The target was a bacterial cupin domain-containing protein.

Target sequence: MQDSFIKLTDFDKSAIYLTDYSGFSEWERHPAGDELVHVIEGETTLVLLNDGIESKNKLLSGEFLVVPQGVWHRFESPKGLKVLTITPPPTEHSIIKPG

Starting minibinder sequence: SLSDFAFPSPERLFRYFLEKNDVSGMTDDEVAKAAADFFAEVYADQRESYAGDPEVLALFDKNVEAFRKHAKALYKEIKAEAAQ

Modelled complex:
Amino acid sequence: MQDSFIKLTDFDKSAIYLTDYSGFSEWERHPAGDELVHVIEGETTLVLLNDGIESKNKLLSGEFLVVPQGVWHRFESPKGLKVLTITPPPTEHSIIKPG
Amino acid sequence: SLSDFAFPSPERLFRYFLEKNDVSGMTDDEVAKAAADFFAEVYADQRESYAGDPEVLALFDKNVEAFRKHAKALYKEIKAEAAQ
């Protein structure tokens, strides 16, 4: 089944999204601002990349983390995740590890 | 934010491979194999981080095998588009 991104509302210069997701994402970053990542159900390992160094952050149901402006990150959620995000557009993508 | 698929698009990975590698002088079979090897290499470190979880390891291997199975057909589609 295809993942669904549901924009719940605009929020300041960002938007609030809710989605069900399973799998491994591309690298992404949001150059315009910080992103809130809040796990509603399931789990993810949120991998942040700072100066070429990966920081793996396990998030369980009810937990959240802020991805700082411009920081490359990816989701590792092979066991499934329902996630709420507050995300400023635009999003940049990379298939391979950046930089 | 999250992607729509469990793994990046096979087409995007194949096109990236072609942008970064000189395939002149290679047959379609050789290019398809090299692109599939590249796909496996891109995920090798991530796959290794799940050592001890056979279900997740199998998920990686299944996706690599699916790419290998369809790589030649995908290459032909990419070449046909580039001829425009």

All structures and binding effects described here were computed rather than measured, so they may be mistaken.

The first trial changed binder Arg12, in helix 1, to tyrosine (Arg12Tyr), and the design was predicted to bind far worse. The arginine had formed a salt bridge with target Glu26 and rested against target Ile95. The variant could not be placed reliably, so it offered no contacts to inspect, but losing the positive charge opposite Glu26 was a likely cause. The starting design remained the baseline.

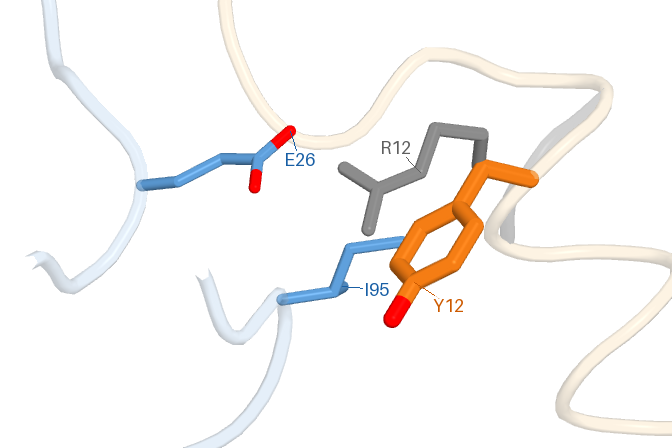
Arg12Tyr laid onto the earlier pose, with the old side chain in gray, the new one in orange, and target Glu26 and Ile95 in blue. Only one of the repeated predictions is pictured each time, with dashes for its possible hydrogen bonds; the description keeps to bonds found in a majority of the models.

Trial 2 combined Ser1Arg and Leu2Glu in the binder's N-terminal loop and ranked about the same as the baseline. Position 1 made no lasting contact as either residue, while glutamate at position 2 gave up leucine's packing against target Tyr21. That contact apparently counted for little. Neither change was kept.

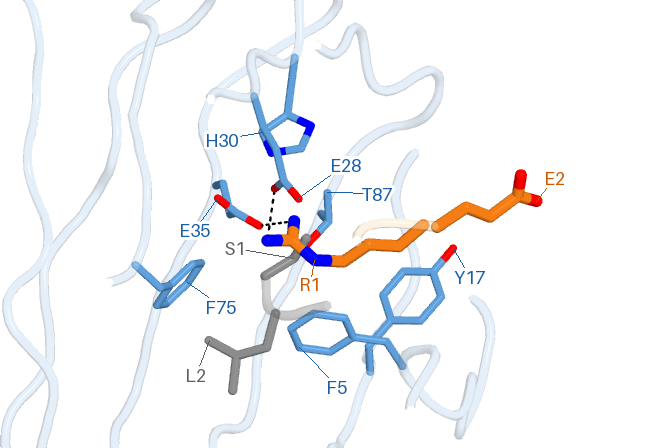
Ser1Arg and Leu2Glu, with the old binder laid onto the new pose and target residues including Tyr17, Glu28 and His30.

Pairing Arg12Tyr with Tyr16Leu in trial 3 made the modelled interaction much weaker. These helix 1 residues had covered neighboring parts of the target, Arg12 at Glu26 and Ile95, and Tyr16 at Ile96. No dependable pose emerged, and the pair was dropped. Since Arg12Tyr had been very damaging alone, the leucine's effect could not be judged.

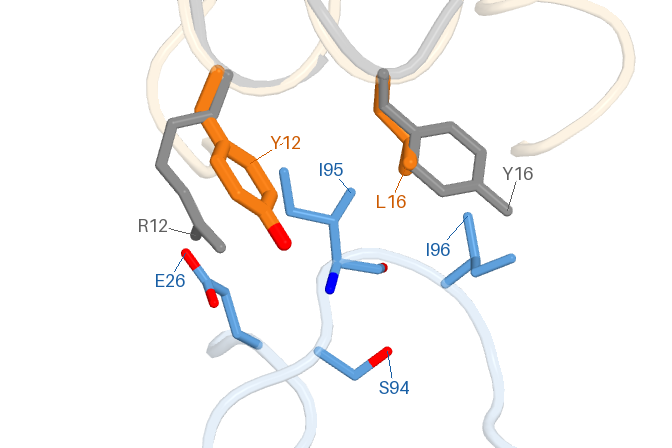
Arg12Tyr and Tyr16Leu laid onto the earlier pose, beside target Glu26, Ser94, Ile95 and Ile96.

In trial 4, Ser49Leu in binder helix 2 was predicted to impair binding severely. The serine had only grazed target Lys56, so the old contacts did little to explain why the binder's placement became uncertain. Perhaps a bulky, nonpolar side chain fitted poorly beside that charged residue. Serine stayed.

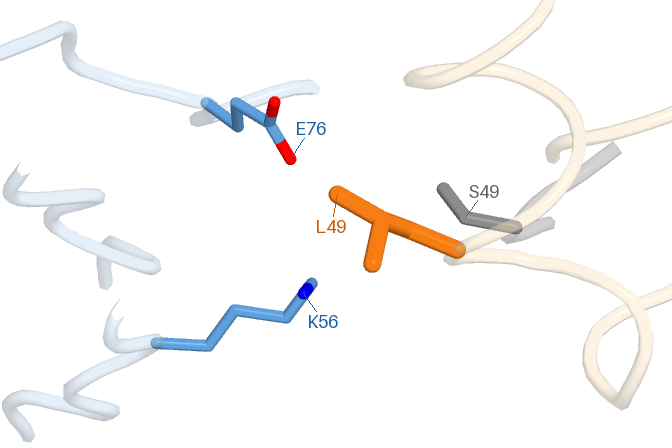
Ser49Leu with target Lys56 and Glu76.

Trial 5 tested Arg12Met, which ranked far worse and was discarded. Methionine is long and flexible like arginine and could in principle still lie against target Ile95, but it has no charge to offer Glu26. The lack of a convincing pose suggested that a similar shape was not enough.

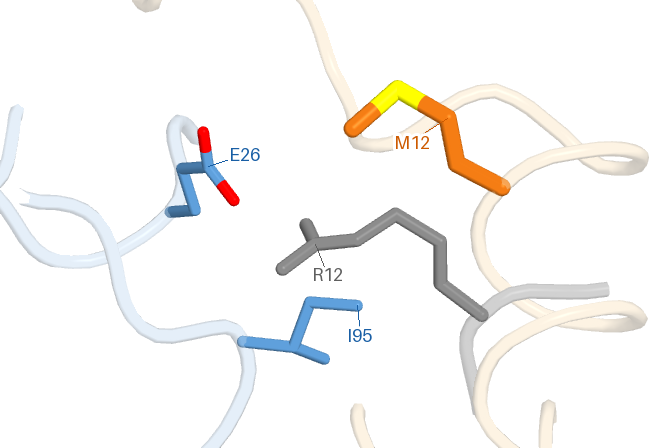
Arg12Met with target Glu26 and Ile95.

Ala6Ile in the N-terminal loop and Val42Met in helix 2, made together in trial 6, left predicted binding essentially unchanged. The pose shifted, but binder residue 6 kept its hydrogen bond to target Phe24, a backbone-to-backbone link that needs no particular side chain. Isoleucine added packing against Phe24, while Met42, like the valine, only brushed target Ile96. With no net benefit, the baseline stood.

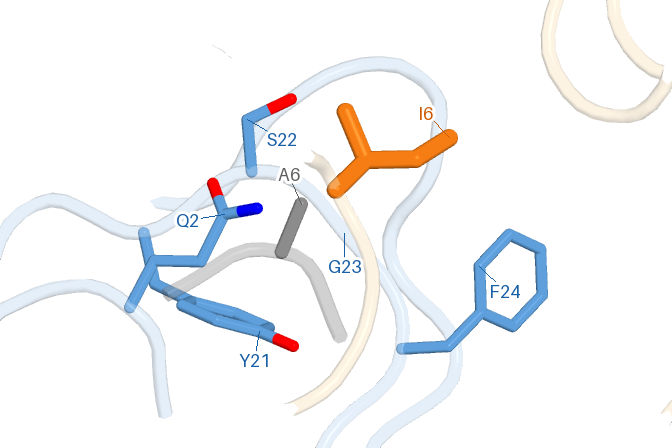
Ala6Ile with target Gln2, Tyr21, Ser22, Gly23 and Phe24.

With Phe60Asp in binder helix 3, trial 7 produced a much weaker modelled interaction. Phe60 had been one of several binder side chains gathered around target Phe24. Aspartate removed that aromatic surface and put a charge in a largely nonpolar spot, which probably explained why no clear binding mode remained. The change was not kept.

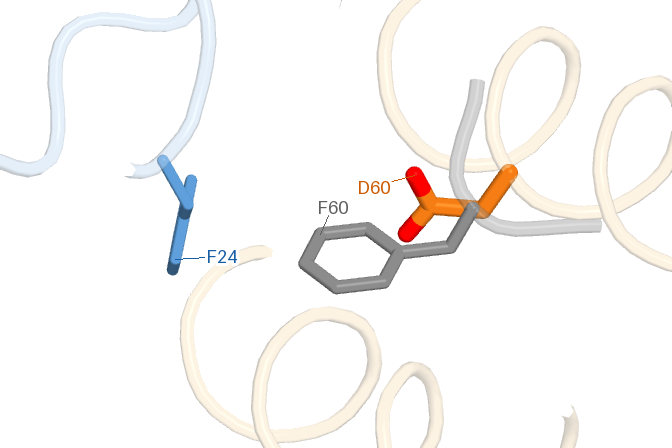
Phe60Asp with target Phe24.

Trial 8 introduced Leu2Met and Val56Asn, and the variant was predicted to bind far worse. Binder Leu2 had leaned on target Tyr21, and Val56, in helix 3, on target Phe24 and Pro78. A polar amide against those nonpolar rings was the more plausible culprit, though Val56Asn was never tested alone and the pose was too uncertain to check. Both were set aside.

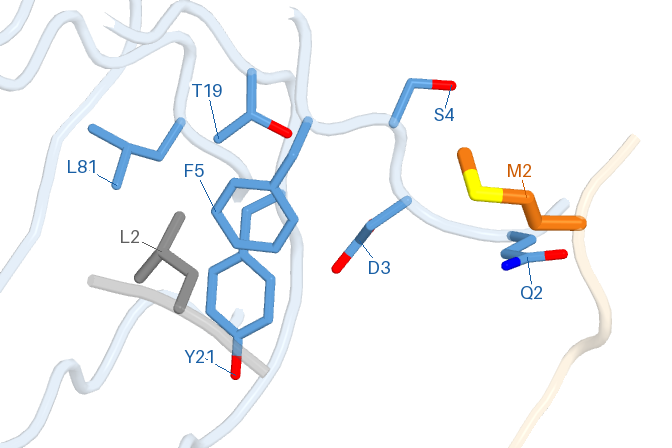
Leu2Met laid onto the earlier pose, with target residues including Gln2, Asp3 and Tyr21.

Arg12Lys and Leu13Glu, in trial 9, were together expected to reduce affinity sharply. Both original helix 1 residues had touched target Ile95. Lysine preserved the positive charge for target Glu26, though with less reach and different hydrogen-bonding geometry, while glutamate replaced a hydrophobic partner of Ile95 with an acid. Either could have cost the binder its well-defined pose, and neither was retained.

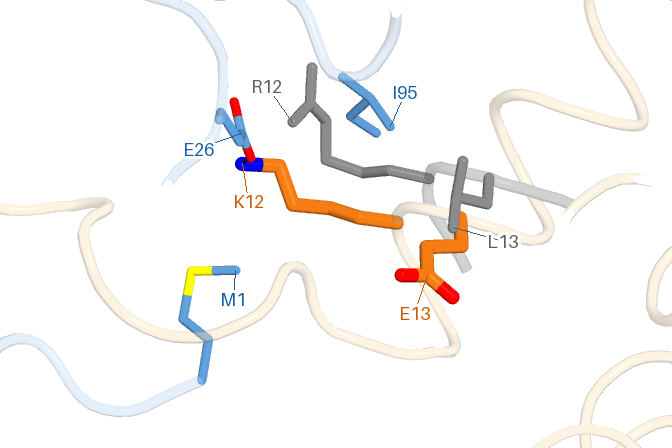
Arg12Lys and Leu13Glu with target Met1, Glu26 and Ile95.

Trial 10, Ser3Leu with Gln46His, ranked far below the baseline and was rejected. Binder Ser3 had only skimmed target Asp3 and Tyr21, whereas Gln46, in helix 2, had packed against target Phe24 and Arg74 and hydrogen-bonded to Glu76. A shorter, stiffer histidine may have been unable to do both jobs, but with paired changes and no trustworthy pose, that remained an inference.

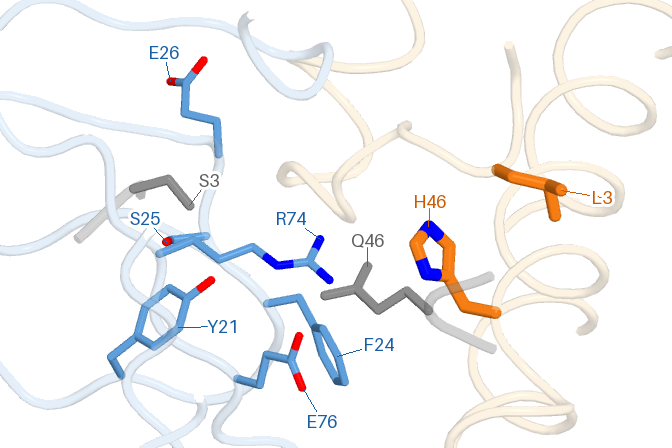
Gln46His and Ser3Leu with target residues including Tyr21, Phe24, Arg74 and Glu76.

In trial 11, Arg12Leu was predicted to impair binding greatly. Leucine could offer nonpolar surface to target Ile95 but no salt bridge to Glu26, and the binder again had no settled position. As with tyrosine and methionine, the result pointed to the importance of the charge pair. Arginine stayed.

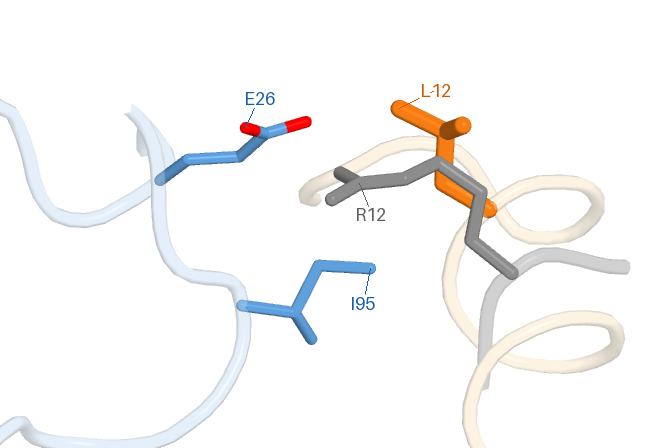
Arg12Leu with target Glu26 and Ile95.

Trial 12 combined Leu2Met with Tyr16His, and the modelled interaction got stronger. Where binder Tyr16 had contacted only target Ile96, His16 lay against both Ile95 and Ile96. Met2 lost leucine's contact with target Tyr21 and had no steady partner. The pose also shifted: binder Ser49 gained a hydrogen bond to target Lys56, and Arg12 came off Ile95 while keeping its salt bridge. The smaller ring may have let the binder seat better, although neither change was isolated. Both went into the new baseline.

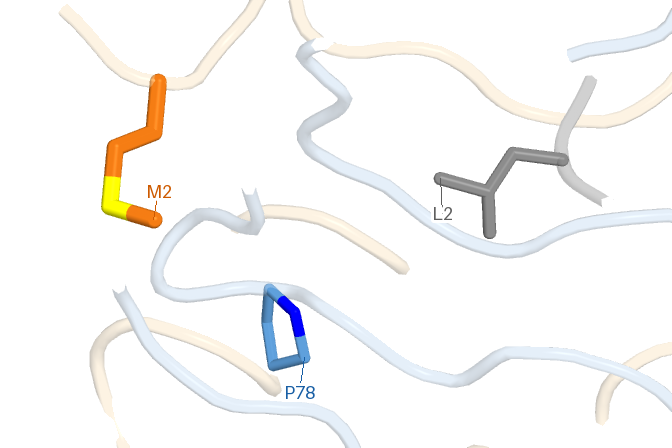
Leu2Met, with the old binder laid onto the new pose and target Pro78 drawn.

Against that baseline, Arg12Tyr with Val56Ile ranked worse in trial 13. Tyr12 hydrogen-bonded to target Glu26 and packed against Glu26 and Ile95, while Ile56 kept valine's contacts with target Phe24 and Pro78. As the pose moved, binder Phe38 reached target Ile96, but binder Pro8 left Ile95 and the salt bridge from binder Asp53 to target Lys79 broke. The new neutral contacts seemingly did not repay the lost charge pairs, and neither change was carried forward.

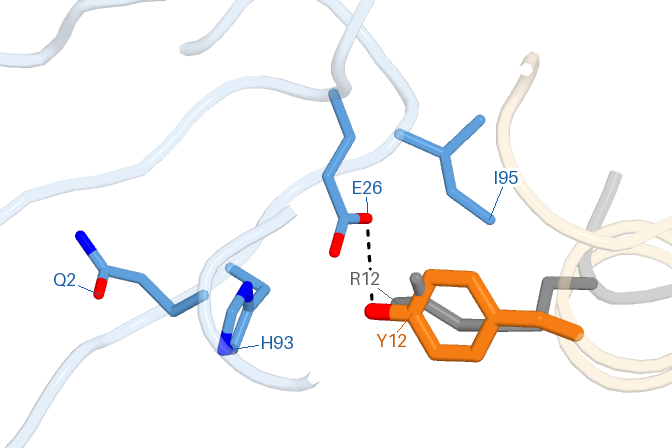
Arg12Tyr with target Gln2, Glu26, His93 and Ile95.

Ser9Pro, the sole change in trial 14, was predicted to improve binding. The contacts did not explain this: serine had lightly touched target Glu26 and Ile95, and proline only grazed Glu26. Because proline restricts the backbone, it may have steadied the binder loop leading from Pro8 into helix 1. It joined the baseline.

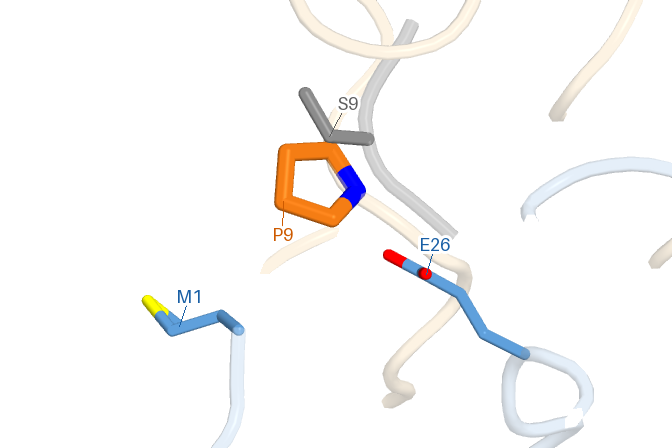
Ser9Pro with target Met1 and Glu26.

Trial 15 brought Ala6Gln and His70Arg, which together were expected to enhance affinity. Gln6 retained the backbone hydrogen bonds that alanine by then made with target Ser22 and Phe24, and added packing against target Met1 and Tyr21. Binder position 70, in helix 3, had no persistent target contact before or after. The glutamine's longer reach was the more visible explanation, but an indirect effect of Arg70 could not be excluded. Both were kept.

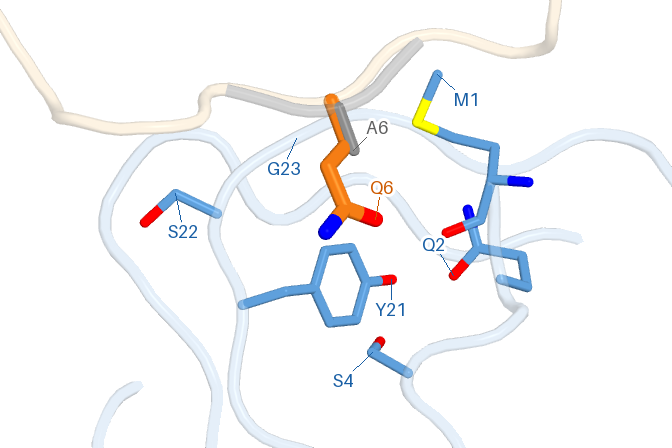
Ala6Gln with target residues including Met1, Tyr21 and Ser22.

Phe7Tyr and Gln46Asp, in trial 16, gave a design predicted to bind far worse. Tyr7, in the binder's N-terminal loop, still lay against target Phe24. Asp46 formed a salt bridge with target Arg74 but lost glutamine's packing against Phe24, Arg74 and Glu76, along with its hydrogen bond to Glu76. Binder Asp4 gained a backbone hydrogen bond to target Ser22, while binder Phe5 and Val56 came away from Ser22 and Phe24, respectively. The new polar contacts apparently could not offset the looser fit around Phe24, and the baseline was unchanged.

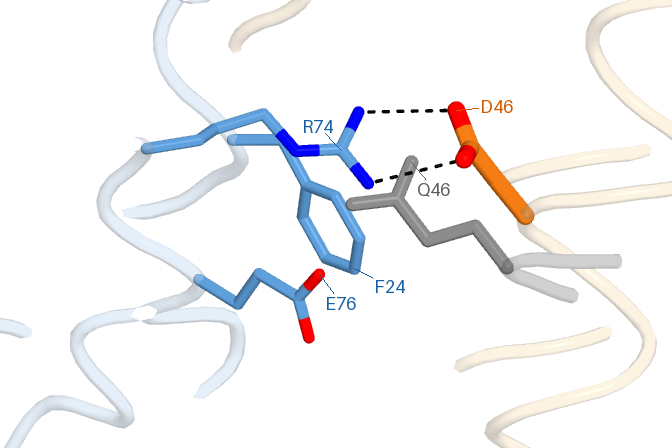
Gln46Asp with target Phe24, Arg74 and Glu76.

Trial 17 paired Phe7Tyr with Asn63His, and the modelled interaction became much weaker. Binder position 63, in helix 3, made no steady contact in either form, and Tyr7 now scarcely reached target Phe24. Binder Arg12 gained packing against target Glu26 and Ile95, but Gln46 and Tyr50 lost theirs against target Glu76, and Val56 again left Phe24. Both variants carrying Phe7Tyr had thus fared badly, suggesting that the added hydroxyl disturbed the cluster around Phe24, though it was never tested alone. Neither change was adopted.

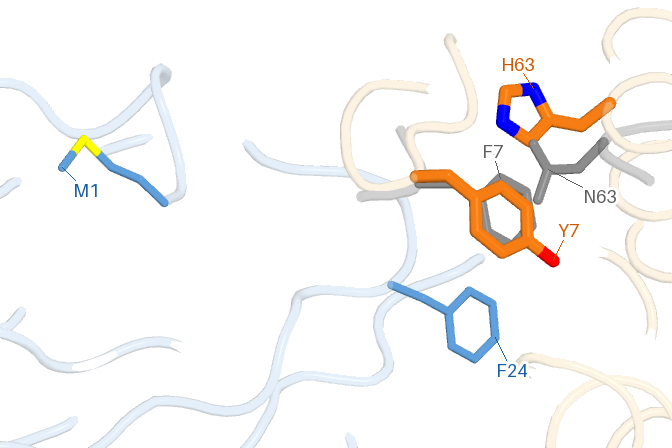
Phe7Tyr and Asn63His with target Met1 and Phe24.

The best design was therefore that of trial 15, carrying Leu2Met, Ala6Gln, Ser9Pro, Tyr16His and His70Arg. It ranked far better than the start, and its interface was predicted with confidence.

Final sequence: SMSDFQFPPPERLFRHFLEKNDVSGMTDDEVAKAAADFFAEVYADQRESYAGDPEVLALFDKNVEAFRKRAKALYKEIKAEAAQ

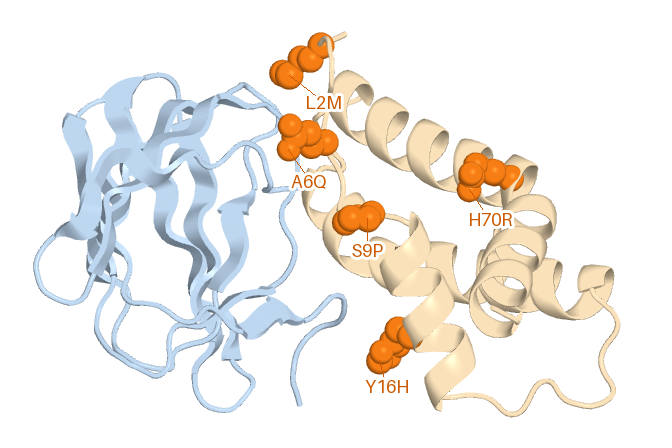
The final complex, with the target in pale blue, the binder in pale orange and side chains that differ from the start as orange spheres.

The predictions favored a binder that enclosed target Phe24 with aromatic or nonpolar side chains: Phe5, Phe7, Tyr50, Val56 and Phe60, of which Phe5, Tyr50 and Val56 also covered target Pro78. At the edge of this cluster they favored glutamine at 46, long enough to pack against target Phe24 and Arg74 and, like Tyr50, hydrogen-bond to Glu76. Salt bridges joined binder Arg12 to target Glu26 and binder Asp53 to target Lys79. Binder Pro8, Leu13 and the compact ring of His16 covered the target's Ile95–Ile96 patch. In the binder's N-terminal loop, the preferred design paired the backbone of residue 6 with target Ser22 and Phe24, extended a glutamine from it toward Met1 and Tyr21, and had proline at 9.

The predictions most clearly disfavored an uncharged residue at binder position 12, an acid at 60 and a bulky leucine at 49. On the less direct evidence of paired changes, they also argued against tyrosine at 7, histidine or aspartate at 46, and polar or charged replacements at 13 and 56.